The target was an archaeal protein annotated as a putative ribosomal RNA large subunit methyltransferase H. Its site combined a largely nonpolar patch, formed by two helices and an adjoining loop, with a polar and charged rim.

Target sequence: MIKIVAVGKNNPALKDYEIDLIRRIKRFSRFELIELKEDKSRTPAQIIEKEAIKILDRIKDGDKVYVLDILGKSMDSVAFSEMFKEVADITFVIGGAYGLSESVKKRADKLISFSLMTFNHQLARIMLLEQVYRGFSIINGRKYHK

The starting binder, a 63-residue minibinder, met this site with two helices and served as the first reference, the design that mutants were compared with until one improved on it.

Starting sequence: GDDDDDEAEARVLRKHRRYKRGMFLVLREQKREEGLSAGEFRAHAAFLDRFMPDVLLDMLANR

Here is the predicted structure of the unmutated complex.
């Protein structure tokens, strides 16, 4: 089971790509995308903390939680494939426009990154979906050849 | 047969170009909203270009 908890709406320019990636992932695994509404409080600190409450409410105590963070461990498609061999149920978290609270990062079993460059949350969401798809493709391509 | 395979490949390539264009459009929006320099934008764009696989190559490699 792969679950993604993402804050904010997808970009219309990426809608078809997201739908296609989710369809491809569902061929390999049960999949759920939970889209949380962006908070509209006055300050970034208030927004981040209120969004953290919503994120943490969607996470079970036993879940493996991987949080997308620019300072996280770099993960390529091979690393994703090895991860899926070891852990069947993973919850990924992507923050909104203002990032993530320390409480969410502390809950994480791992902080992950694709680049030292800061991409906005709409781009990061597609990048994550692409890497998940590639990770499963590597595992199943190898099994398919056998 | 072969005509169906060629049309399927063309369809995949058109989707890949559309998806890549969408990613670059959103990166342009990020540039405007966050004030990325031209150099920062080019570095981000180059990374996205390398990050997104050639869909045809993936199809051929996974046969």
């Amino acid at each position: 089971m792969i679950k993604i908890v993402a804050v904010g709406k997808n970009n219309p320019a990426l809608k078809d790509y997201e739908i296609d990636l989710i369809r491809r992932i569902k061929r390999f695994s049960r999949f759920e995308l939970i889209e949380l509404k962006e908070d509209k409080s006055r300050t970034p600190a208030q927004i981040i903390e209120k969004e953290a409450i919503k994120i943490l409410d969607r996470i079970k105590d036993g879940d493996k939680v991987y949080v997308l963070d620019i300072l996280g461990k770099s993960m390529d498609s091979v690393a994703f494939s090895e991860m899926f061999k070891e852990v069947a149920d993973i919850t990924f978290v992507i923050g909104g426009a203002y990032g993530l609270s320390e409480s969410v990062k502390k809950r994480a079993d791992k902080l992950i990154s694709f680049s030292l460059m800061t991409f906005n949350h709409q781009l990061a969401r597609i990048m994550l979906l692409e890497q998940v798809y590639r990770g499963f493709s590597i595992i199943n391509g190898r099994k398919y050849h056998k | 047969g072969d005509d169906d395979d060629d049309e399927a490949e063309a369809r995949v390539l058109r989707k890949h170009r559309r998806y890549k264009r969408g990613m670059f459009l959103v990166l342009r929006e990020q540039k405007r909203e966050e004030g990325l320099s031209a150099g920062e934008f080019r570095a981000h764009a180059a990374f996205l270009d390398r990050f997104m696989p050639d869909v045809l190559l993936d199809m051929l490699a996974n046969r």

Every structure and binding outcome here came from computation, not from experiment. All mutations were made in the binder.

## Mutant 1: L27W and Q30D

L27W with Q30D was predicted to diminish binding sharply. In helix 1, L27 had rested against the target's F119 and L123, while Q30 hydrogen-bonded to the backbone of target T118 and N120. The mutant could not be placed reliably. Tryptophan may have been too bulky, or aspartate too short to reach the loop.

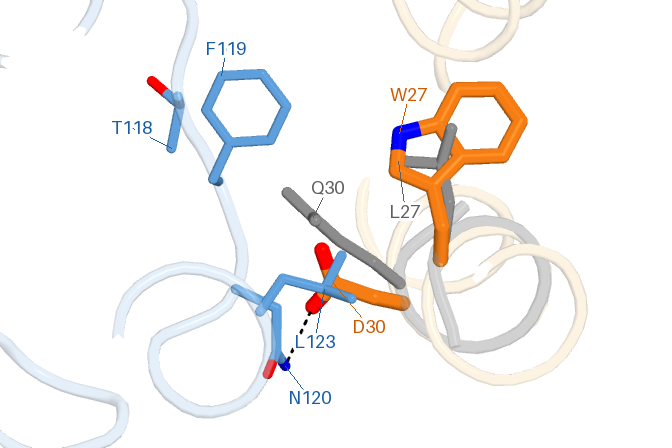
L27W and Q30D beside target T118, F119, N120 and L123, with old side chains in gray, new ones in orange and target residues in blue. Only one of the repeated predictions is pictured each time, with dashes for its possible hydrogen bonds; the discussion ignores those that don't recur across predictions.

## Mutant 2: V26P

V26P was expected to be a far weaker binder. Valine had nestled against the target's N11, L14 and L123, and no dependable pose emerged with proline. Lacking a backbone NH, proline probably disturbed helix 1 as well as changing the fit.

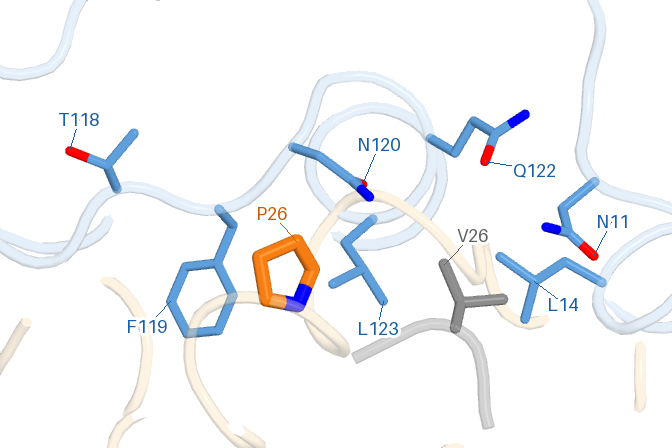
V26P laid onto the reference pose, near target N11, L14 and L123.

## Mutant 3: N62H

N62H left predicted binding essentially unchanged. Neither asparagine nor histidine made lasting target contact from the end of helix 2, which may explain the tolerance.

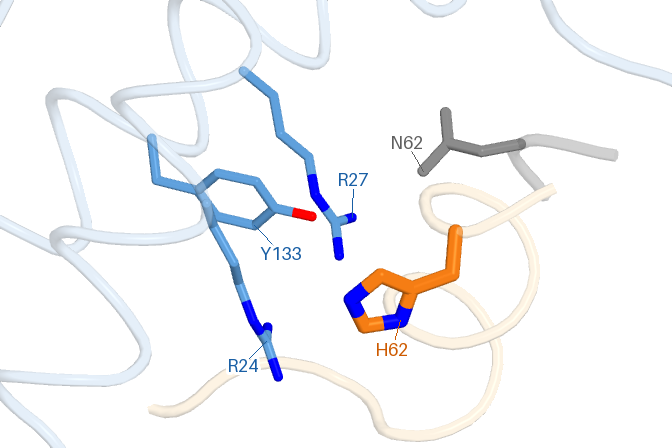
N62H, with the reference laid onto the mutant's pose, near target R24, R27 and Y133.

## Mutant 4: E29H and L48A

Together, E29H and L48A were expected to reduce affinity greatly. E29 had hydrogen-bonded to the target's N11, and L48, in helix 2, had leaned on target F119. The mutant's placement was uncertain. Either a broken hydrogen bond or a gap left by the small alanine could have been responsible.

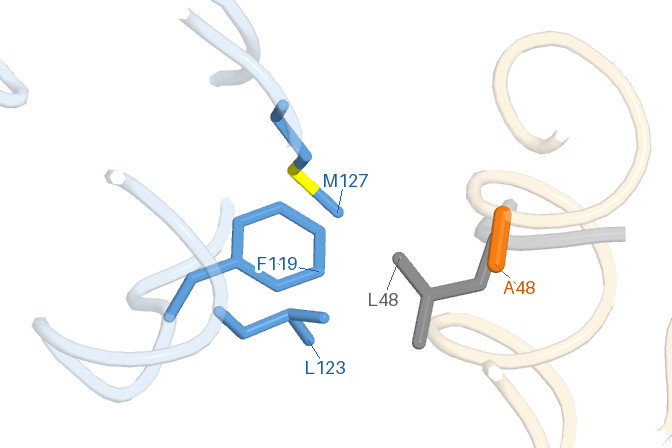
L48A near target F119, L123 and M127.

## Mutant 5: Y19L and A61S

The mutant carrying Y19L and A61S was expected to be a weaker binder. Y19, in helix 1, had lain against the target's D16, Y17 and D20 and hydrogen-bonded to D20. Leucine, with no hydroxyl, retained only Y17, and a new salt bridge from binder K15 to target D20 apparently did not compensate. Position 61 made no stable contact either way, so Y19L was the likelier cause.

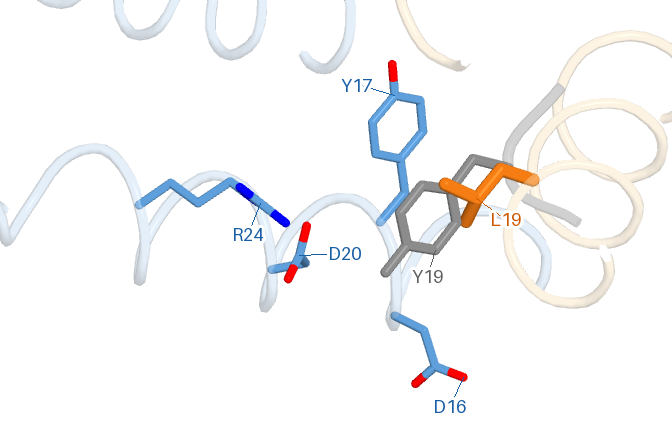
Y19L among target D16, Y17, D20 and R24.

## Mutant 6: E29R and A43F

A steep fall in affinity was expected from E29R with A43F. E29 had hydrogen-bonded to target N11, whereas A43, in helix 2, had only grazed target M117. No trustworthy pose was found, leaving the charge reversal and crowding by the new ring as possible causes.

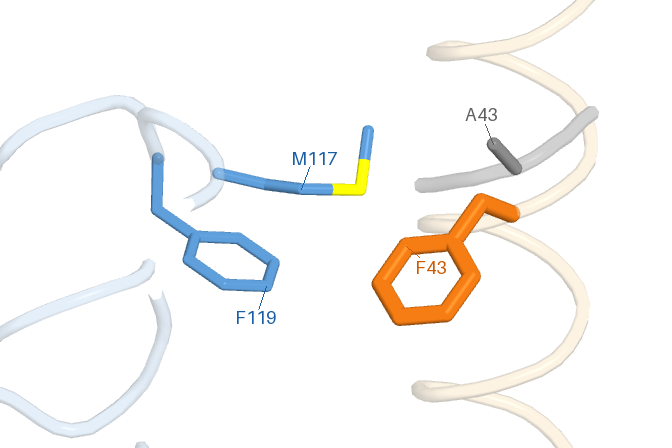
A43F beside target M117 and F119.

## Mutant 7: Y19N and H44D

Y19N plus H44D was predicted to diminish binding severely. Like leucine, asparagine at 19 kept only target Y17, while binder K15 again paired with target D20. In helix 2, H44 had touched the target's M117 and F119 and hydrogen-bonded to the T118 backbone. Aspartate still reached these residues, but a negative charge may have been costly against such a nonpolar surface.

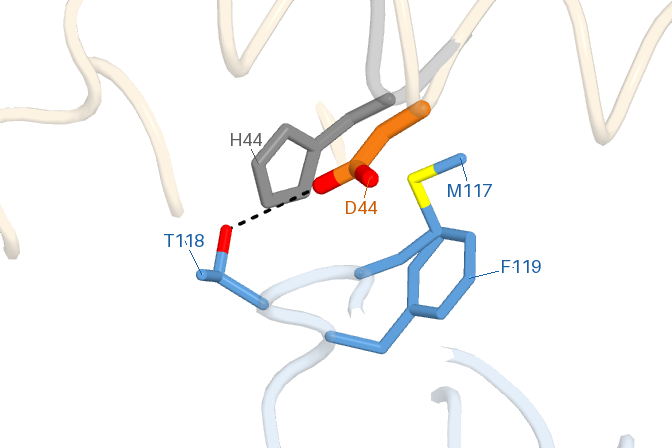
H44D beside target M117, T118 and F119.

## Mutant 8: V26Y

V26Y was expected to reduce affinity drastically. Valine's contacts with target N11, L14 and L123 gave way to an unresolved pose. Tyrosine is compatible with helices, so the likely problem was a large ring in a space suited to a compact side chain.

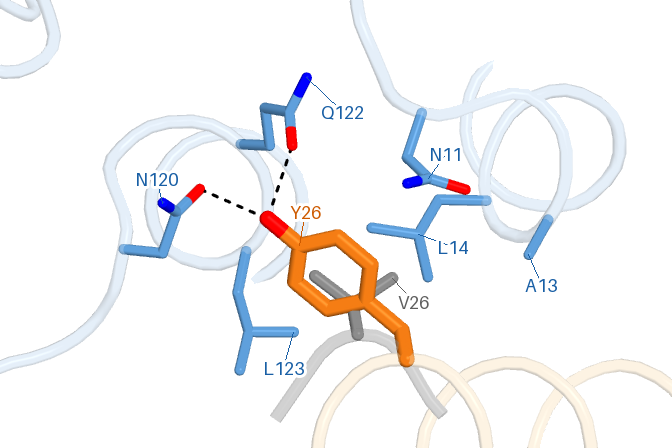
V26Y near target N11, L14, Q122 and L123.

## Mutant 9: M23A and H44Q

With M23A and H44Q, the design was expected to be a much weaker binder. M23 had stretched from helix 1 across the target's L14, Y17, L123 and I126, but alanine merely brushed L14 and L123. Glutamine preserved histidine's contacts, including the hydrogen bond to the target's T118 backbone. That pointed toward lost hydrophobic burial at 23, without proving it.

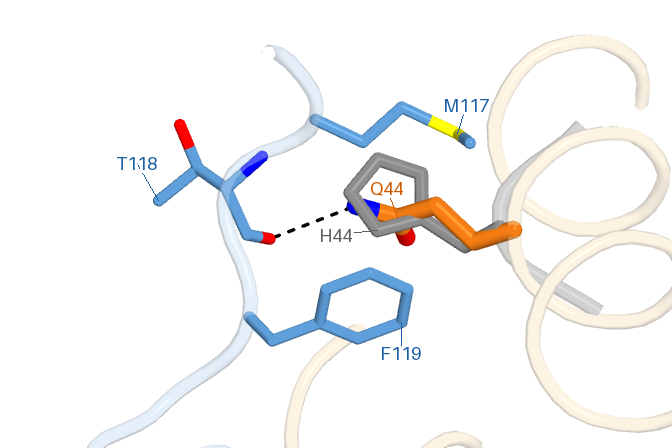
H44Q beside target M117, T118 and F119.

## Mutant 10: M23P

On its own, M23P was predicted to diminish binding greatly. Proline kept target L14 and Y17 but lost L123 and I126. Binder M52 picked up target I126 and binder V55 met target Y17 and L21, suggesting a shifted fit. Short reach and helix strain probably both contributed.

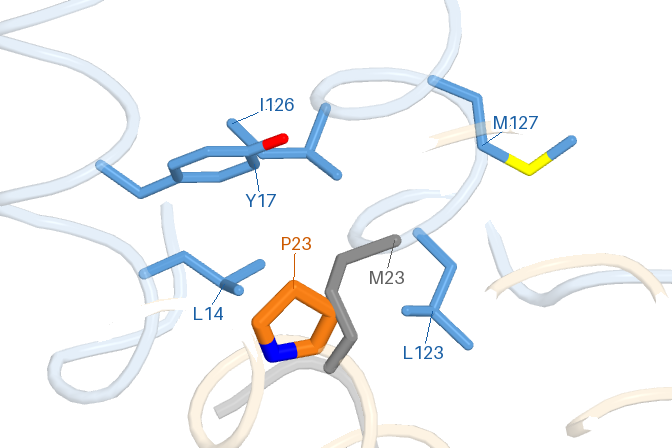
M23P among target L14, Y17, L123, I126 and M127.

## Mutant 11: M23K and A43I

M23K combined with A43I was expected to reduce affinity markedly, and the mutant had no reliable pose. Lysine has roughly methionine's length but would have brought a charge among the target's L14, L123 and I126. Isoleucine also added branched bulk where alanine had skimmed target M117, so the cause remained ambiguous.

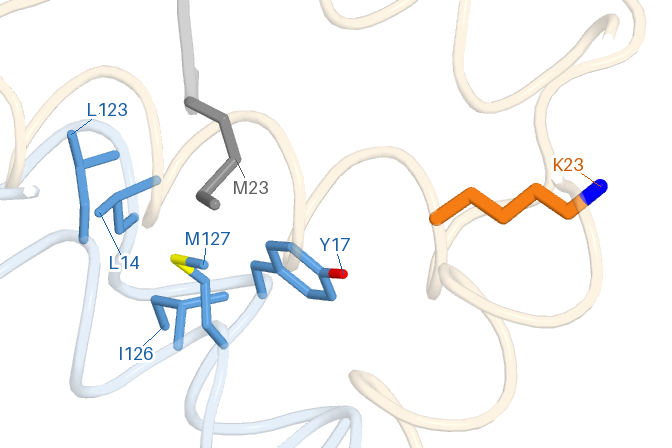
M23K laid onto the reference pose, among target L14, Y17, L123, I126 and M127.

## Mutant 12: L27Q and Q30L

Swapping side chains through L27Q and Q30L was predicted to diminish binding heavily. The model could not settle on a placement. Glutamine would have put a polar group against target F119 and L123, while leucine's side chain could not replace Q30's hydrogen bonds to the target's loop backbone. Where each kind of chemistry sat evidently mattered.

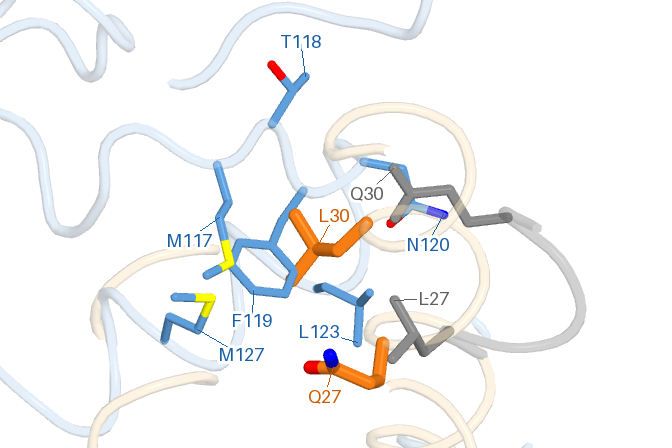
L27Q and Q30L laid onto the reference pose, near target T118, F119, N120 and L123.

## Mutant 13: M23L and L48M

M23L with L48M was expected to reduce affinity. Leucine at 23 held target L14, Y17 and I126 but missed L123. Methionine at 48 kept the contact with target F119, and binder M52 gained one with target E130. Hydrophobicity alone seemed insufficient at 23, where methionine's flexible reach may have counted, though L48M could have shared the cost.

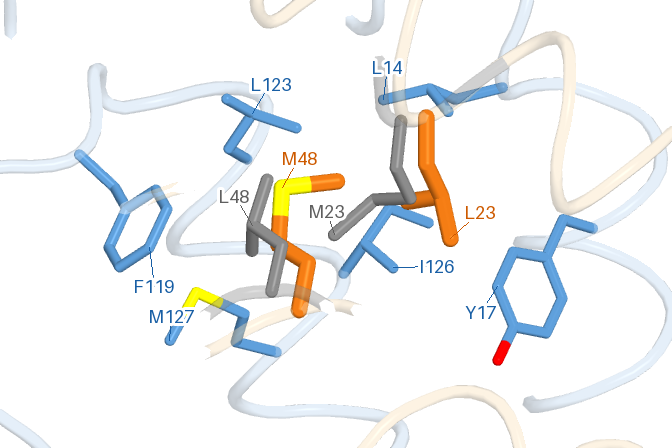
M23L and L48M near target L14, Y17, F119, L123 and I126.

## Mutant 14: D58N

D58N was predicted to boost binding and became the reference. Late in helix 2, aspartate had made no consistent target contact, whereas asparagine lay against the target's Y133. Binder M23 also reached target M127, while binder M52 lost target Y17. Removing the charge may have eased repulsion from the target's nearby E130 and let the helix settle closer.

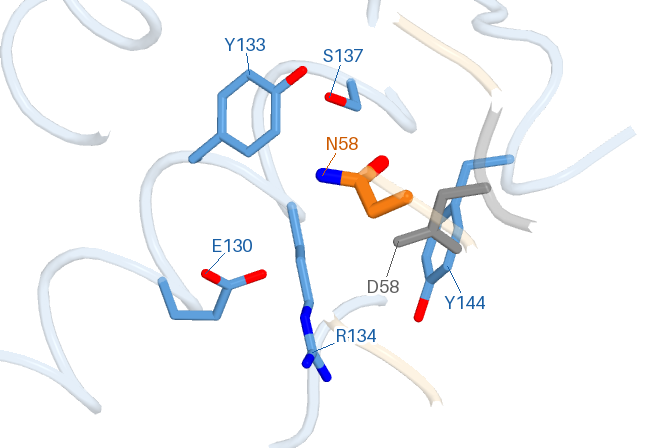
D58N near target E130, Y133, R134, S137 and Y144.

## Mutant 15: A43I and V55Y

Added to the new reference, A43I and V55Y were expected to give a far weaker binder. A43 had lightly touched target M117, and V55, in helix 2, now sat against target E130. With both enlarged, no credible pose remained. Crowding at either position was plausible.

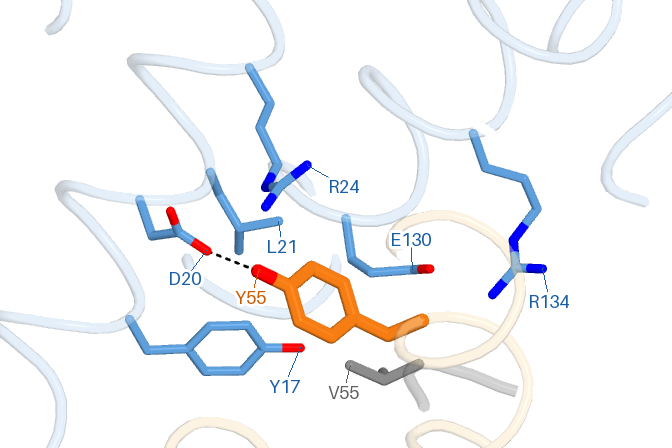
V55Y near target Y17, D20, L21, R24, E130 and R134.

## Mutant 16: M23A and H44Q

Repeated on the D58N background, M23A and H44Q were again predicted to diminish binding sharply. Methionine's broad footprint shrank to glancing contact with target L14 and L123, and binder L48 lost target F119. Glutamine again kept histidine's partners. D58N apparently could not offset a hollow in the middle of the interface.

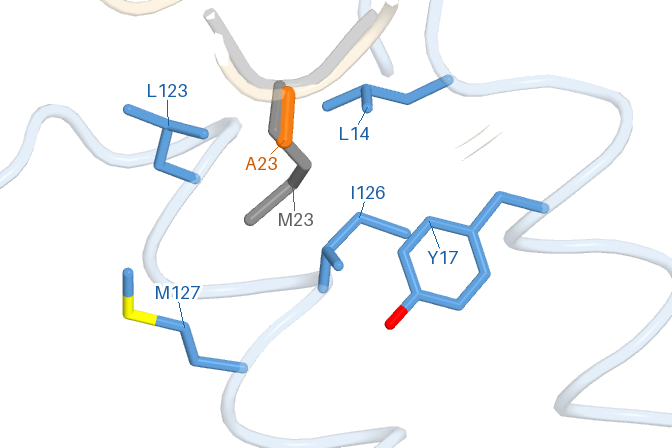
M23A among target L14, Y17, L123, I126 and M127.

## Mutant 17: E29R and H44E

Affinity was expected to drop with E29R and H44E. Arginine traded the hydrogen bond to target N11 for a faint touch. Glutamate kept target M117 but lost F119 and the T118 backbone bond, and binder L27 also left F119. The loss was milder than when E29R accompanied A43F, hinting that A43F had added a cost, although the backgrounds differed.

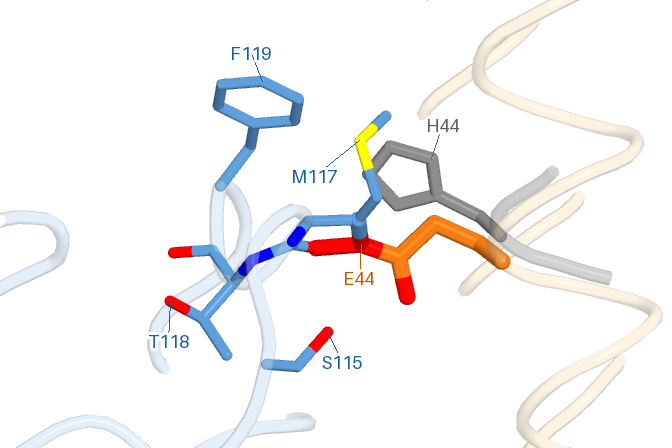
H44E beside target S115, M117, T118 and F119.

## Mutant 18: L57E

L57E was expected to have little effect on affinity. Leucine, in helix 2, had only brushed the target's Y144, and glutamate found no regular partner. Binder K15 was no longer close to the like-charged target R24, but the mutation was not carried forward.

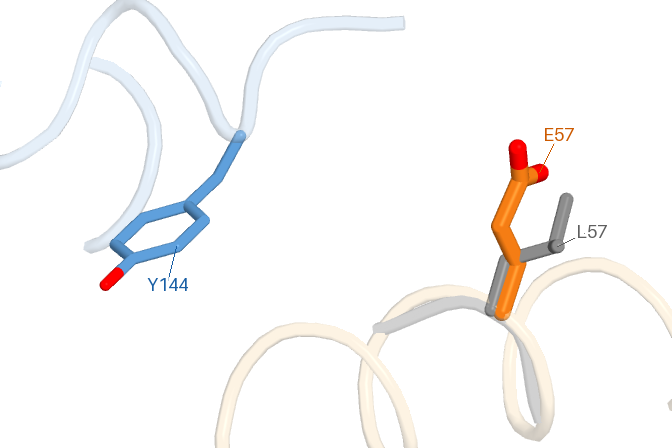
L57E near target Y144.

## Mutant 19: F41Y and P53A

F41Y and P53A together were expected to enhance affinity, and both were kept. Neither helix 2 position held a steady target contact in the reference or the mutant, although P53 had touched target E130 in the starting design. Binder M52 regained target Y17, while binder L48 lost target F119. These contacts did not explain the gain. Replacing proline may have steadied the helix, but neither mutation was tested alone.

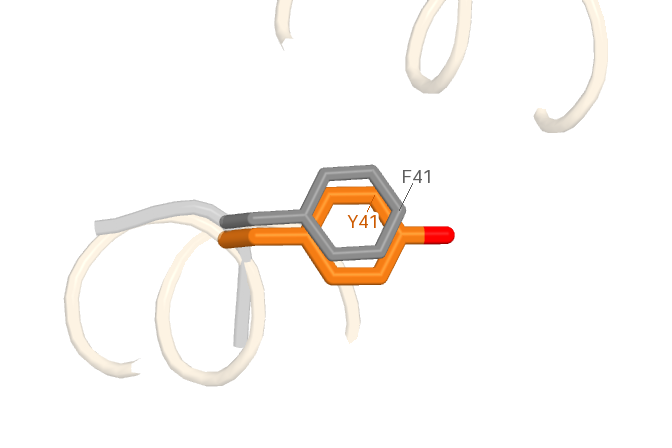
F41Y, with no target residue close enough to be drawn.

## The resulting design

The best design overall carried F41Y, P53A and D58N, and was expected to be a much stronger binder than the starting design.

Final sequence: GDDDDDEAEARVLRKHRRYKRGMFLVLREQKREEGLSAGEYRAHAAFLDRFMADVLLNMLANR

In its confidently modelled complex, the binder's tail followed the target's C-terminal loop. Binder L57, N58 and A61 met target H145, Y144 and K143 respectively, and binder N62 hydrogen-bonded to target R142.

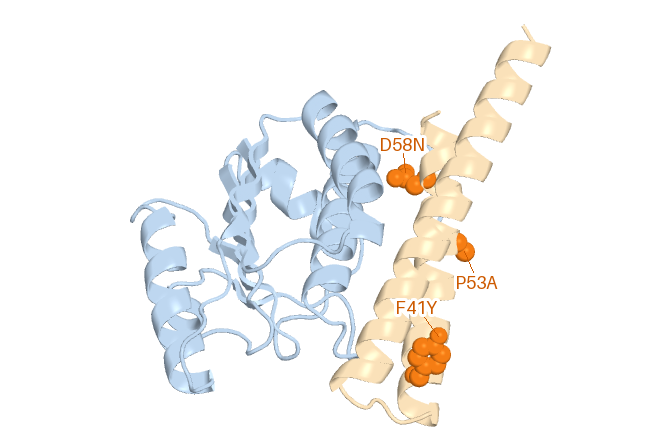
The final complex, with the target in pale blue, the binder in pale orange and side chains that differ from the start as orange spheres.

## What this target wants

The predictions favored a closely fitted hydrophobic center: a long, flexible, uncharged binder M23 across target L14, Y17, L123, I126 and M127, a compact V26 against target L14 and L123, and L27 against target F119. Binder F47 and F51 supplied aromatic cover around target M127, but were never mutated.

Around that center, the predictions favored keeping the binder's hydrogen bonds: Y19 to target D20, E29 to target N11, and Q30 and H44 to the backbone of the target's T118 to N120 loop. Evidence for these, and for L27, came only from paired mutations.

Designs fared worse in the predictions with proline at binder positions 23 or 26, a shorter or charged residue at 23, a large ring at 26, an acid at 44, or extra bulk at 43 or 55, though only the prolines and the ring at 26 were isolated. The predicted gains came from helix 2, with a neutral amide at 58 and the pairing of Y41 with A53, while the helix 1 contact residues stayed as they were.